The binder covers a patch of the Sphingobacterium DUF3253 domain-containing protein where a helical stretch meets the loops beside it. One side of the patch is polar and charged, with an arginine among its exposed side chains. The other is largely hydrophobic, formed by the helix and a loop near the C terminus.

The target sequence is: MPLCVSSIMKDDKIIASILSTAQARGDEKTFCPSEIARELFPADWRAHMQEIVEAAIALQKQGKVVITQKGEPVDIDHIKGPIRIKGI

The starting binder is an antibody Fv: VH: QVQLVQSGAEVKKPGSSVKVSCKASGYNIFWNDTHWVRQAPGQGLEWIGYIHLYDEETEYNQKFKDKATITADESTNTAYMELSSLRSEDTAVYYCARLANENNYWGQGTLVTVSS VL: DIQMTQSPSTLSASVGDRVTITCSASSSVKYVHWYQQKPGKAPKLLIYTTSNLLSGVPARFSGSGSGTEFTLTISSLQPDDFATYYCHQYDDTTHTFGQGTKVEVK

A model of the two together, with the target as the first chain:
Amino acid sequence: MPLCVSSIMKDDKIIASILSTAQARGDEKTFCPSEIARELFPADWRAHMQEIVEAAIALQKQGKVVITQKGEPVDIDHIKGPIRIKGI
Amino acid sequence: QVQLVQSGAEVKKPGSSVKVSCKASGYNIFWNDTHWVRQAPGQGLEWIGYIHLYDEETEYNQKFKDKATITADESTNTAYMELSSLRSEDTAVYYCARLANENNYWGQGTLVTVSS
Amino acid sequence: DIQMTQSPSTLSASVGDRVTITCSASSSVKYVHWYQQKPGKAPKLLIYTTSNLLSGVPARFSGSGSGTEFTLTISSLQPDDFATYYCHQYDDTTHTFGQGTKVEVK
């Protein structure tokens, strides 16, 4: 039986969905992690919010997206509530 | 290892209030719902509501909107439920729980007895 | 809120019987969980998202259904299965439990 690749495939799936959504929306429109969670994990989307926010943080560190909270830059080491994501 | 540990049993008089605590370990309540469920003696389970700290969302069963207040403290990884204006029909075991599909964990329950 | 009505409320059965418990929703729901509860204990999850058996739960338990009708089946009742069973619906914002089905020895 092949090794379970669910965690690797899940990370790739999340990253691809964030980047695809960012590309489709452009650099002026934001979206929230819950849109990604509802698309990829409809049965328990809230349980996946941490993974999606962590993926968005990693993508910002790579210069591929921008994360804000209430229109302001966010301290990615101290997330305090809902964030928004947009493309570059 | 995931564990939810609740505060101990309470005996209260009608008209008073009570606050039950639920300390989580093995996961972070900031990212995960904490639910409250009650079970009156000999009765079924009734969902009271939940809190999700990241989403800044608290939701209540309409039956309990004026009875229960759910809060949480990320720094202690502890959720709370306060019941106000207690009446004898509020006598029940109150559970906290994480109800996310296979991540399904319950506290041991807290008996709240309301009697004169 | 969506009401969940379990049938039957009480069921008398013998070891080896096939047991079927149904849960009817007042309007369509996406998924149902099933729990087992024994006296003095917190509920224990058996089935999540209608038909997924939780790891460690015996294969004699199964779940099925969609829309407004959901079923928990025990293919061959064992002594450990005498308990009360609850269904649980959980759309985005509201949760509802059925009133319970007590499975007791005949």
């Amino acid at each position: 039986m092949p090794l379970c690749v669910s965690s690797i495939m899940k990370d790739d799936k999340i990253i691809a969905s964030i980047l695809s959504t960012a590309q489709a929306r452009g650099d002026e429109k934001t979206f929230c992690p819950s849109e990604i969670a509802r698309e990829l994990f409809p049965a328990d989307w809230r349980a996946h919010m941490q993974e999606i926010v962590e993926a968005a943080i990693a993508l910002q560190k790579q210069g591929k997206v921008v994360i804000t909270q209430k229109g302001e830059p966010v301290d990615i080491d101290h997330i305090k509530g809902p964030i928004r994501i947009k493309g570059i | 290892q995931v564990q939810l540990v609740q505060s101990g049993a309470e005996v209260k008089k009608p008209g008073s209030s009570v606050k039950v605590s639920c300390k989580a370990s093995g996961y972070n309540i900031f990212w995960n719902d904490t639910h409250w469920v009650r079970q009156a003696p000999g009765q079924g389970l009734e969902w009271i509501g939940y809190i999700h700290l990241y989403d800044e969302e608290t939701e209540y069963n309409q039956k309990f909107k004026d009875k229960a207040t759910i809060t949480a403290d990320e720094s202690t990884n502890t959720a709370y439920m306060e019941l106000s204006s207690l009446r004898s029909e509020d006598t029940a075991v109150y559970y906290c729980a994480r109800l996310a599909n296979e991540n399904n964990y319950w506290g041991q329950g807290t008996l709240v007895t309301v009697s004169s | 809120d969506i009401q969940m009505t379990q049938s039957p409320s009480t069921l008398s059965a013998s070891v080896g019987d096939r047991v079927t418990i149904t849960c009817s929703a007042s309007s369509s729901v996406k998924y149902v969980h099933w729990y087992q509860q024994k006296p003095g204990k917190a509920p224990k999850l058996l089935i999540y998202t209608t038909s997924n058996l939780l790891s460690g739960v015996p294969a004699r338990f199964s779940g099925s259904g969609s829309g407004t009708e959901f079923t928990l089946t025990i293919s061959s009742l064992q002594p450990d299965d005498f308990a009360t069973y609850y269904c649980h619906q959980y759309d985005d914002t509201t949760h509802t439990f059925g009133q319970g089905t007590k499975v007791e020895v005949k």

Everything said here about binding, structures and outcomes alike, comes from computational prediction rather than measurement. HC and LC mark the binder's heavy and light chains, and numbering runs sequentially along each chain instead of following an antibody scheme.

At the start, HC F30, W31 and Y54 cover the hydrophobic side, around target M49, V53 and I79. HC Y50, H52, D55 and E57, all in CDR-H2, gather around target R46. CDR-H3 meets target D44, and the light chain reaches target R38, A43, W45 and the backbone of R46. Each trial mutates the current lead and is compared with it.

## Trial 1: HC N32Y + HC Y50W

When introduced into the starting binder, HC N32Y + HC Y50W improves predicted binding. In CDR-H1, the asparagine makes no lasting contact, whereas the tyrosine lies against target A47 and hydrogen bonds to target Q50. In CDR-H2, the tryptophan trades a hydrogen bond to target R46 for packing against it, a natural role for a broad aromatic ring beside an arginine.

HC D33 also gains a salt bridge to that arginine, and HC H52 a hydrogen bond to its backbone. Either mutation could account for the gain, and both pass into the current lead.

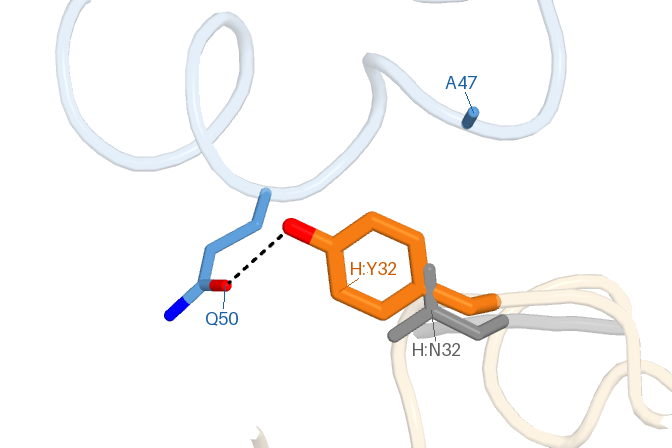
HC N32Y beside target A47 and Q50, with the old side chain in gray, the new one in orange and the target residues in blue. These views use one predicted model apiece and draw its polar contacts as dashes; the description keeps to bonds found in a majority of the models.

## Trial 2: HC Y54D

HC Y54D renders the binder far less potent in the prediction. This CDR-H2 tyrosine nestles among target M49, V53, I79, G81 and P82 and hydrogen bonds to the backbone of target I83. With aspartate, the binder cannot be placed reliably, so there are no new contacts to read. A short, charged side chain presumably leaves this hydrophobic site unfilled and is costly to bury. The tyrosine stays.

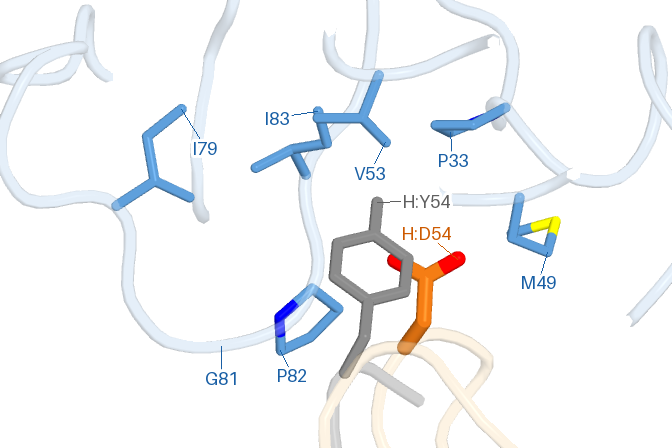
HC Y54D among target P33, M49, V53, I79, G81, P82 and I83.

## Trial 3: HC D33E + LC Y90P

The binder is modified through HC D33E + LC Y90P, and its computed affinity falls. The longer acid in CDR-H1 keeps the salt bridge to target R46 and adds packing against it. In CDR-L3, the tyrosine only grazes target A43, and the proline loses that touch.

These small changes hardly explain the result. Proline may distort its loop, or glutamate may crowd the arginine, but the trial cannot separate the two. Neither is kept.

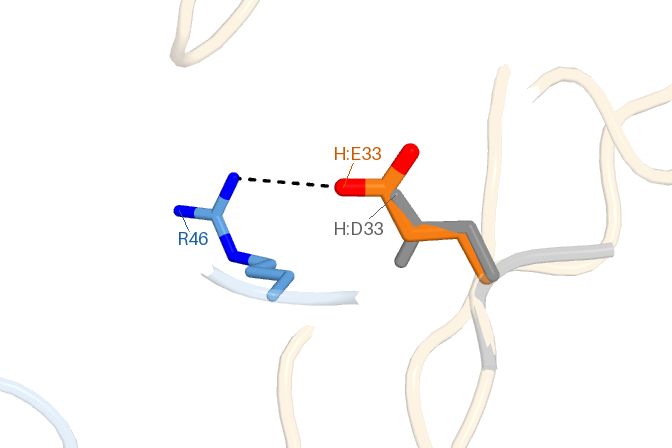
HC D33E next to target R46.

## Trial 4: HC D33S + LC V29I

Swapping in HC D33S + LC V29I is expected to leave a stronger binder. Serine gives up the salt bridge to target R46 and merely brushes it, while LC position 29, in CDR-L1, has no stable contact as valine or isoleucine.

The contacts offer no clear reason for the gain. With HC D55 and E57 already pairing with the arginine, another acid may cost more to desolvate than it returns, or the isoleucine may steady its own loop. Both mutations join the current lead.

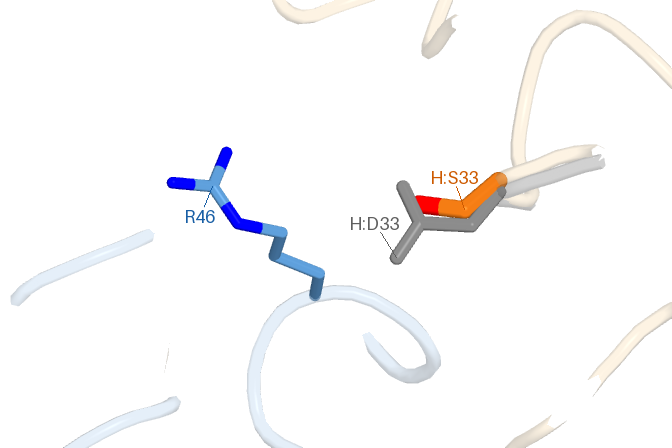
HC D33S next to target R46.

## Trial 5: HC S33E + HC W50Y

Introduced into the current lead, HC S33E + HC W50Y severely impairs modelled binding. Glutamate restores a salt bridge to target R46, and tyrosine replaces the tryptophan's packing on that residue with a hydrogen bond. Meanwhile HC H52 loses its hydrogen bond to the arginine's backbone, and HC W31 comes away from target I79. The added polar contacts seem to come at the expense of the surrounding fit, and the pair is dropped.

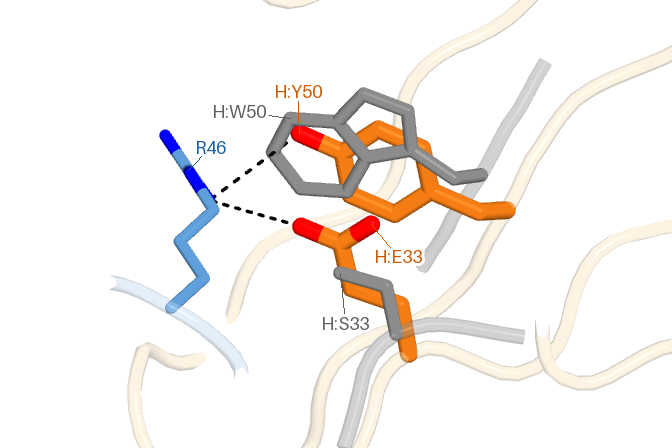
HC W50Y and HC S33E around target R46.

## Trial 6: HC W50Y

HC W50Y alone is predicted to make the binder less potent. Packing against target R46 again gives way to a hydrogen bond, with no other contacts changing, which suggests that the larger indole surface is worth more here than the hydroxyl. The loss is smaller than in trial 5, so HC S33E probably does harm of its own, at least alongside the tyrosine. The current lead keeps HC W50.

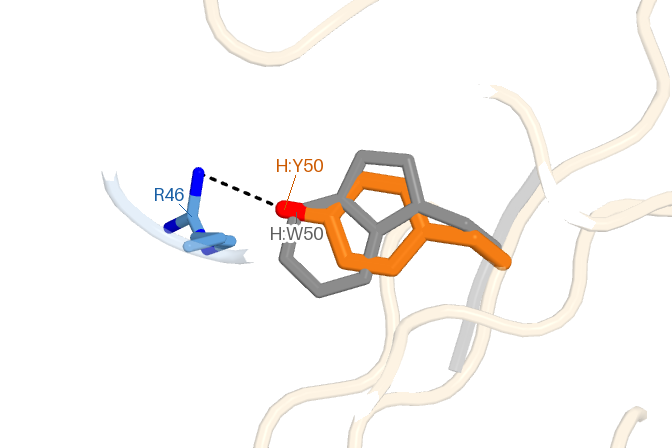
HC W50Y beside target R46.

## Trial 7: HC Y32M + LC Y31S

With HC Y32M + LC Y31S, the binder's predicted affinity falls sharply. Methionine still rests on target A47 but lacks the hydrogen bond to target Q50. In CDR-L1, the small serine loses the tyrosine's contact with target A43. HC W31 also slips off target I79.

HC E102 no longer sits near the like charge of target D44, but any relief is evidently too little. The damage cannot be assigned to one mutation, and neither is carried forward.

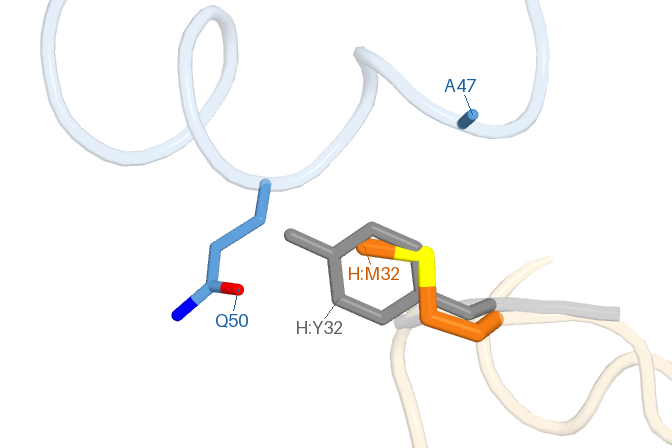
HC Y32M with target A47 and Q50.

## Trial 8: HC Y32K + HC Y54F

Swapping in HC Y32K + HC Y54F leaves a much weaker binder in the prediction. No trustworthy arrangement of the complex emerges, so we can reason only from chemistry. Phenylalanine lacks the hydroxyl with which tyrosine can bond to the backbone of target I83, and lysine puts a flexible, charged chain where a ring meets target A47 and Q50. Either could be responsible, and both tyrosines stay.

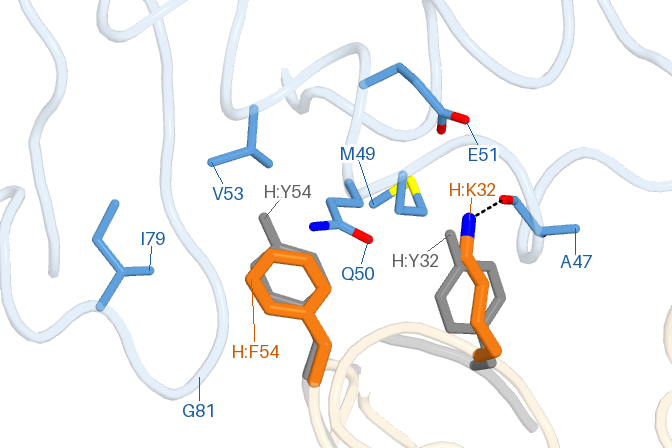
HC Y54F and HC Y32K with target A47, M49, Q50, E51, V53, I79 and G81.

## Trial 9: HC Y32F

When introduced alone, HC Y32F has essentially no effect on predicted binding. The ring still lies against target A47, while the hydrogen bond to target Q50 disappears. That bond therefore looks dispensable, and its loss is unlikely to explain trials 7 and 8. With nothing gained, the current lead retains tyrosine.

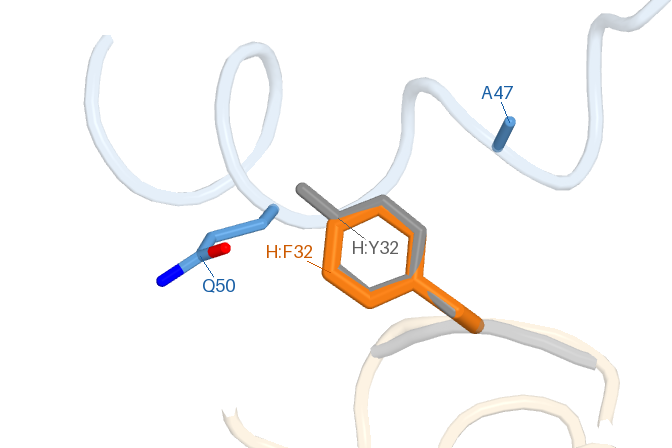
HC Y32F with target A47 and Q50.

## Trial 10: LC D92E

LC D92E renders the modelled binder neither more nor less potent. The CDR-L3 aspartate forms a salt bridge with target R38, touches target W45 and makes a backbone hydrogen bond with target R46. Glutamate keeps only the salt bridge, which suggests that the charge matters more here than the exact fit. The aspartate remains.

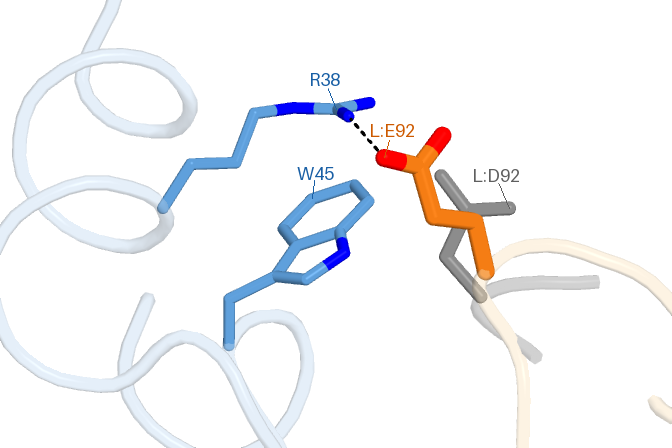
LC D92E near target R38 and W45.

## Trial 11: HC W50D + LC Y31I

The binder is altered by HC W50D + LC Y31I, and its computed affinity drops steeply. Although opposite in charge to target R46, the aspartate makes no stable contact, so the tryptophan's packing goes unreplaced. Isoleucine likewise fails to take over the tyrosine's contact with target A43, and HC W31 loses target I79. Trial 6 makes the missing tryptophan a likely contributor, though the light-chain mutation may add to the loss. Both are discarded.

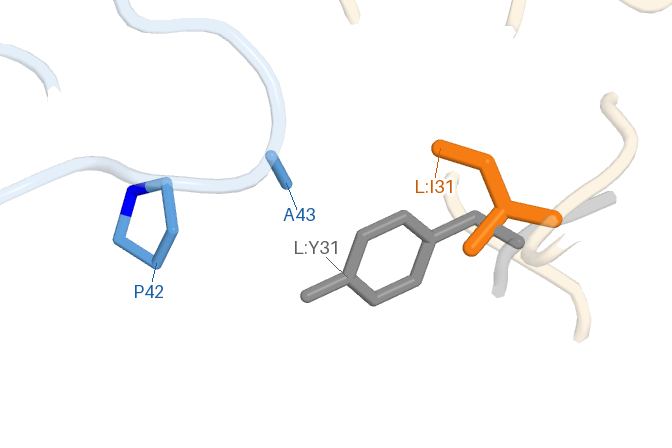
LC Y31I beside target P42 and A43.

## Trial 12: HC Y32D + LC D92G

Putting in HC Y32D + LC D92G is expected to give a far weaker binder. The new aspartate still touches target A47, but offers a charge to a methyl group and makes no bond to target Q50. Glycine loses the light-chain contacts with target R38, W45 and R46, and may loosen CDR-L3.

Around target D44, HC N101 gains a backbone hydrogen bond and the close approach of HC E102 is relieved, yet these do not compensate. The current lead is unchanged.

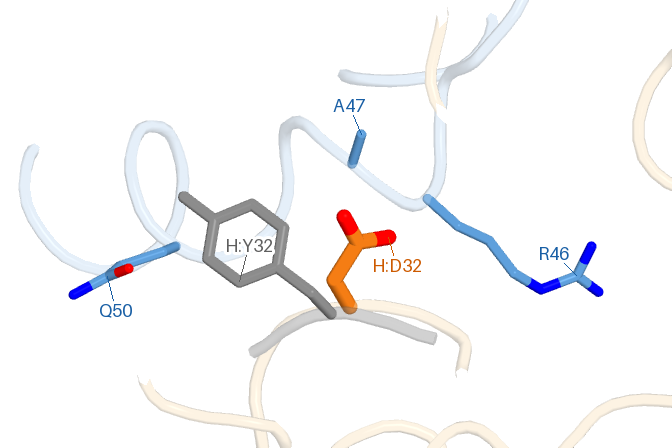
HC Y32D with target R46, A47 and Q50.

## Trial 13: LC T49H

Introducing LC T49H impairs predicted binding. This CDR-L2 position lies at the rim of the interface, and both threonine and histidine only skim target A43. The contacts do not explain the loss, although the bulkier ring might disturb neighbouring binder residues. Threonine is kept.

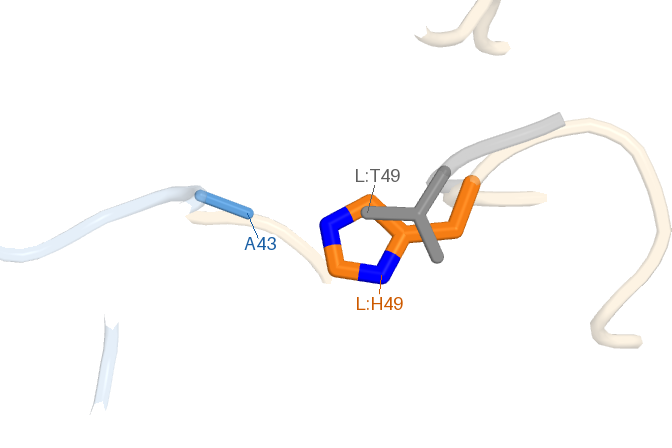
LC T49H near target A43.

## Trial 14: HC Y32W + HC D55W

HC Y32W + HC D55W renders the binder far less potent in the model. At HC position 32, tryptophan keeps the contact with target A47 without bonding to target Q50. At HC position 55, it exchanges a salt bridge to target R46 for packing across target C32, S34, W45, R46 and M49.

However, HC W50 and H52 both lose their packing against the arginine, and HC W31 loses target I79. The added bulk at one or both sites appears to displace established contacts, and neither mutation is retained.

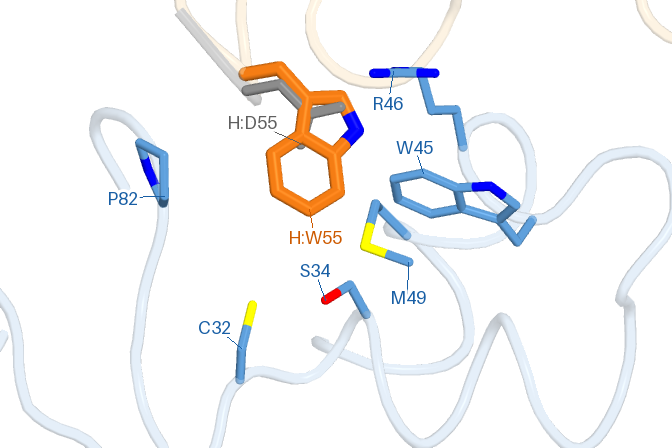
HC D55W among target C32, S34, W45, R46, M49 and P82.

## Trial 15: HC D55L

The binder is modified through HC D55L, and its predicted affinity rises. Leucine gives up the salt bridge to target R46 and settles against target W45, R46 and M49. Similar in shape to aspartate but nonpolar, it seems to suit these surroundings while avoiding the crowding that tryptophan may cause. The arginine still pairs with HC E57 and gains a salt bridge from LC D92. The mutation is kept.

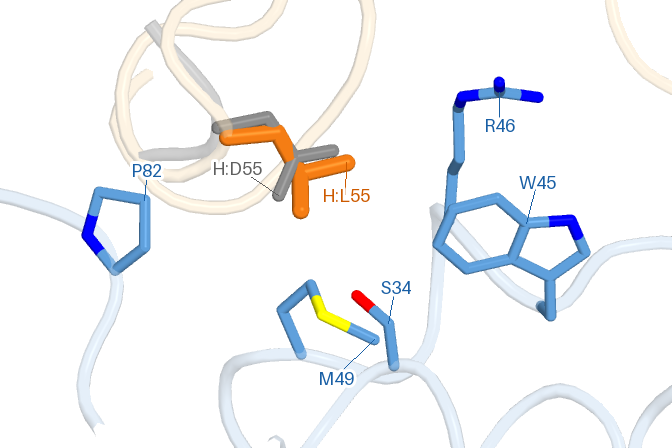
HC D55L among target S34, W45, R46, M49 and P82.

## The final design and what the target wants

The lead from trial 15 is the best design overall: VH: QVQLVQSGAEVKKPGSSVKVSCKASGYNIFWYSTHWVRQAPGQGLEWIGWIHLYLEETEYNQKFKDKATITADESTNTAYMELSSLRSEDTAVYYCARLANENNYWGQGTLVTVSS VL: DIQMTQSPSTLSASVGDRVTITCSASSSIKYVHWYQQKPGKAPKLLIYTTSNLLSGVPARFSGSGSGTEFTLTISSLQPDDFATYYCHQYDDTTHTFGQGTKVEVK

It carries HC N32Y + HC D33S + HC Y50W + HC D55L + LC V29I. It is predicted to bind far better than the starting design, and its interface is modelled with confidence.

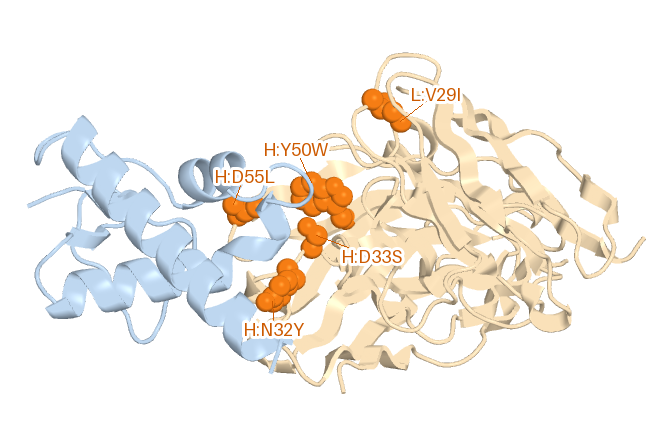
The whole final complex, with the target in pale blue, the binder in pale orange and the side chains that differ from the start as orange spheres.

Around target R46, the predictions favor close packing backed by some negative charge. That means tryptophan at HC 50 and leucine at HC 55, with either acid tolerated at LC 92 where they are compared. HC H52 and E57 complete this site, though neither is varied. Serine is the apparent choice at HC 33, but its benefit is never separated from that of LC V29I.

Across the rest of the patch, the predictions favor aromatic rings. HC Y54 fills the site between target M49, V53 and the I79 to I83 loop, supported by the unchanged HC F30 and W31. Tyrosine or phenylalanine serves at HC 32, over target A47. LC Y31 is probably worth keeping against target A43, although its replacements appear only in pairs.

The predictions argue against aspartate at HC 54, glutamate at HC 33, histidine at LC 49 and tryptophans at HC 32 and 55 together. More broadly, they favor a well-fitting nonpolar side chain beside the target's arginine over an extra salt bridge or hydrogen bond that costs packing.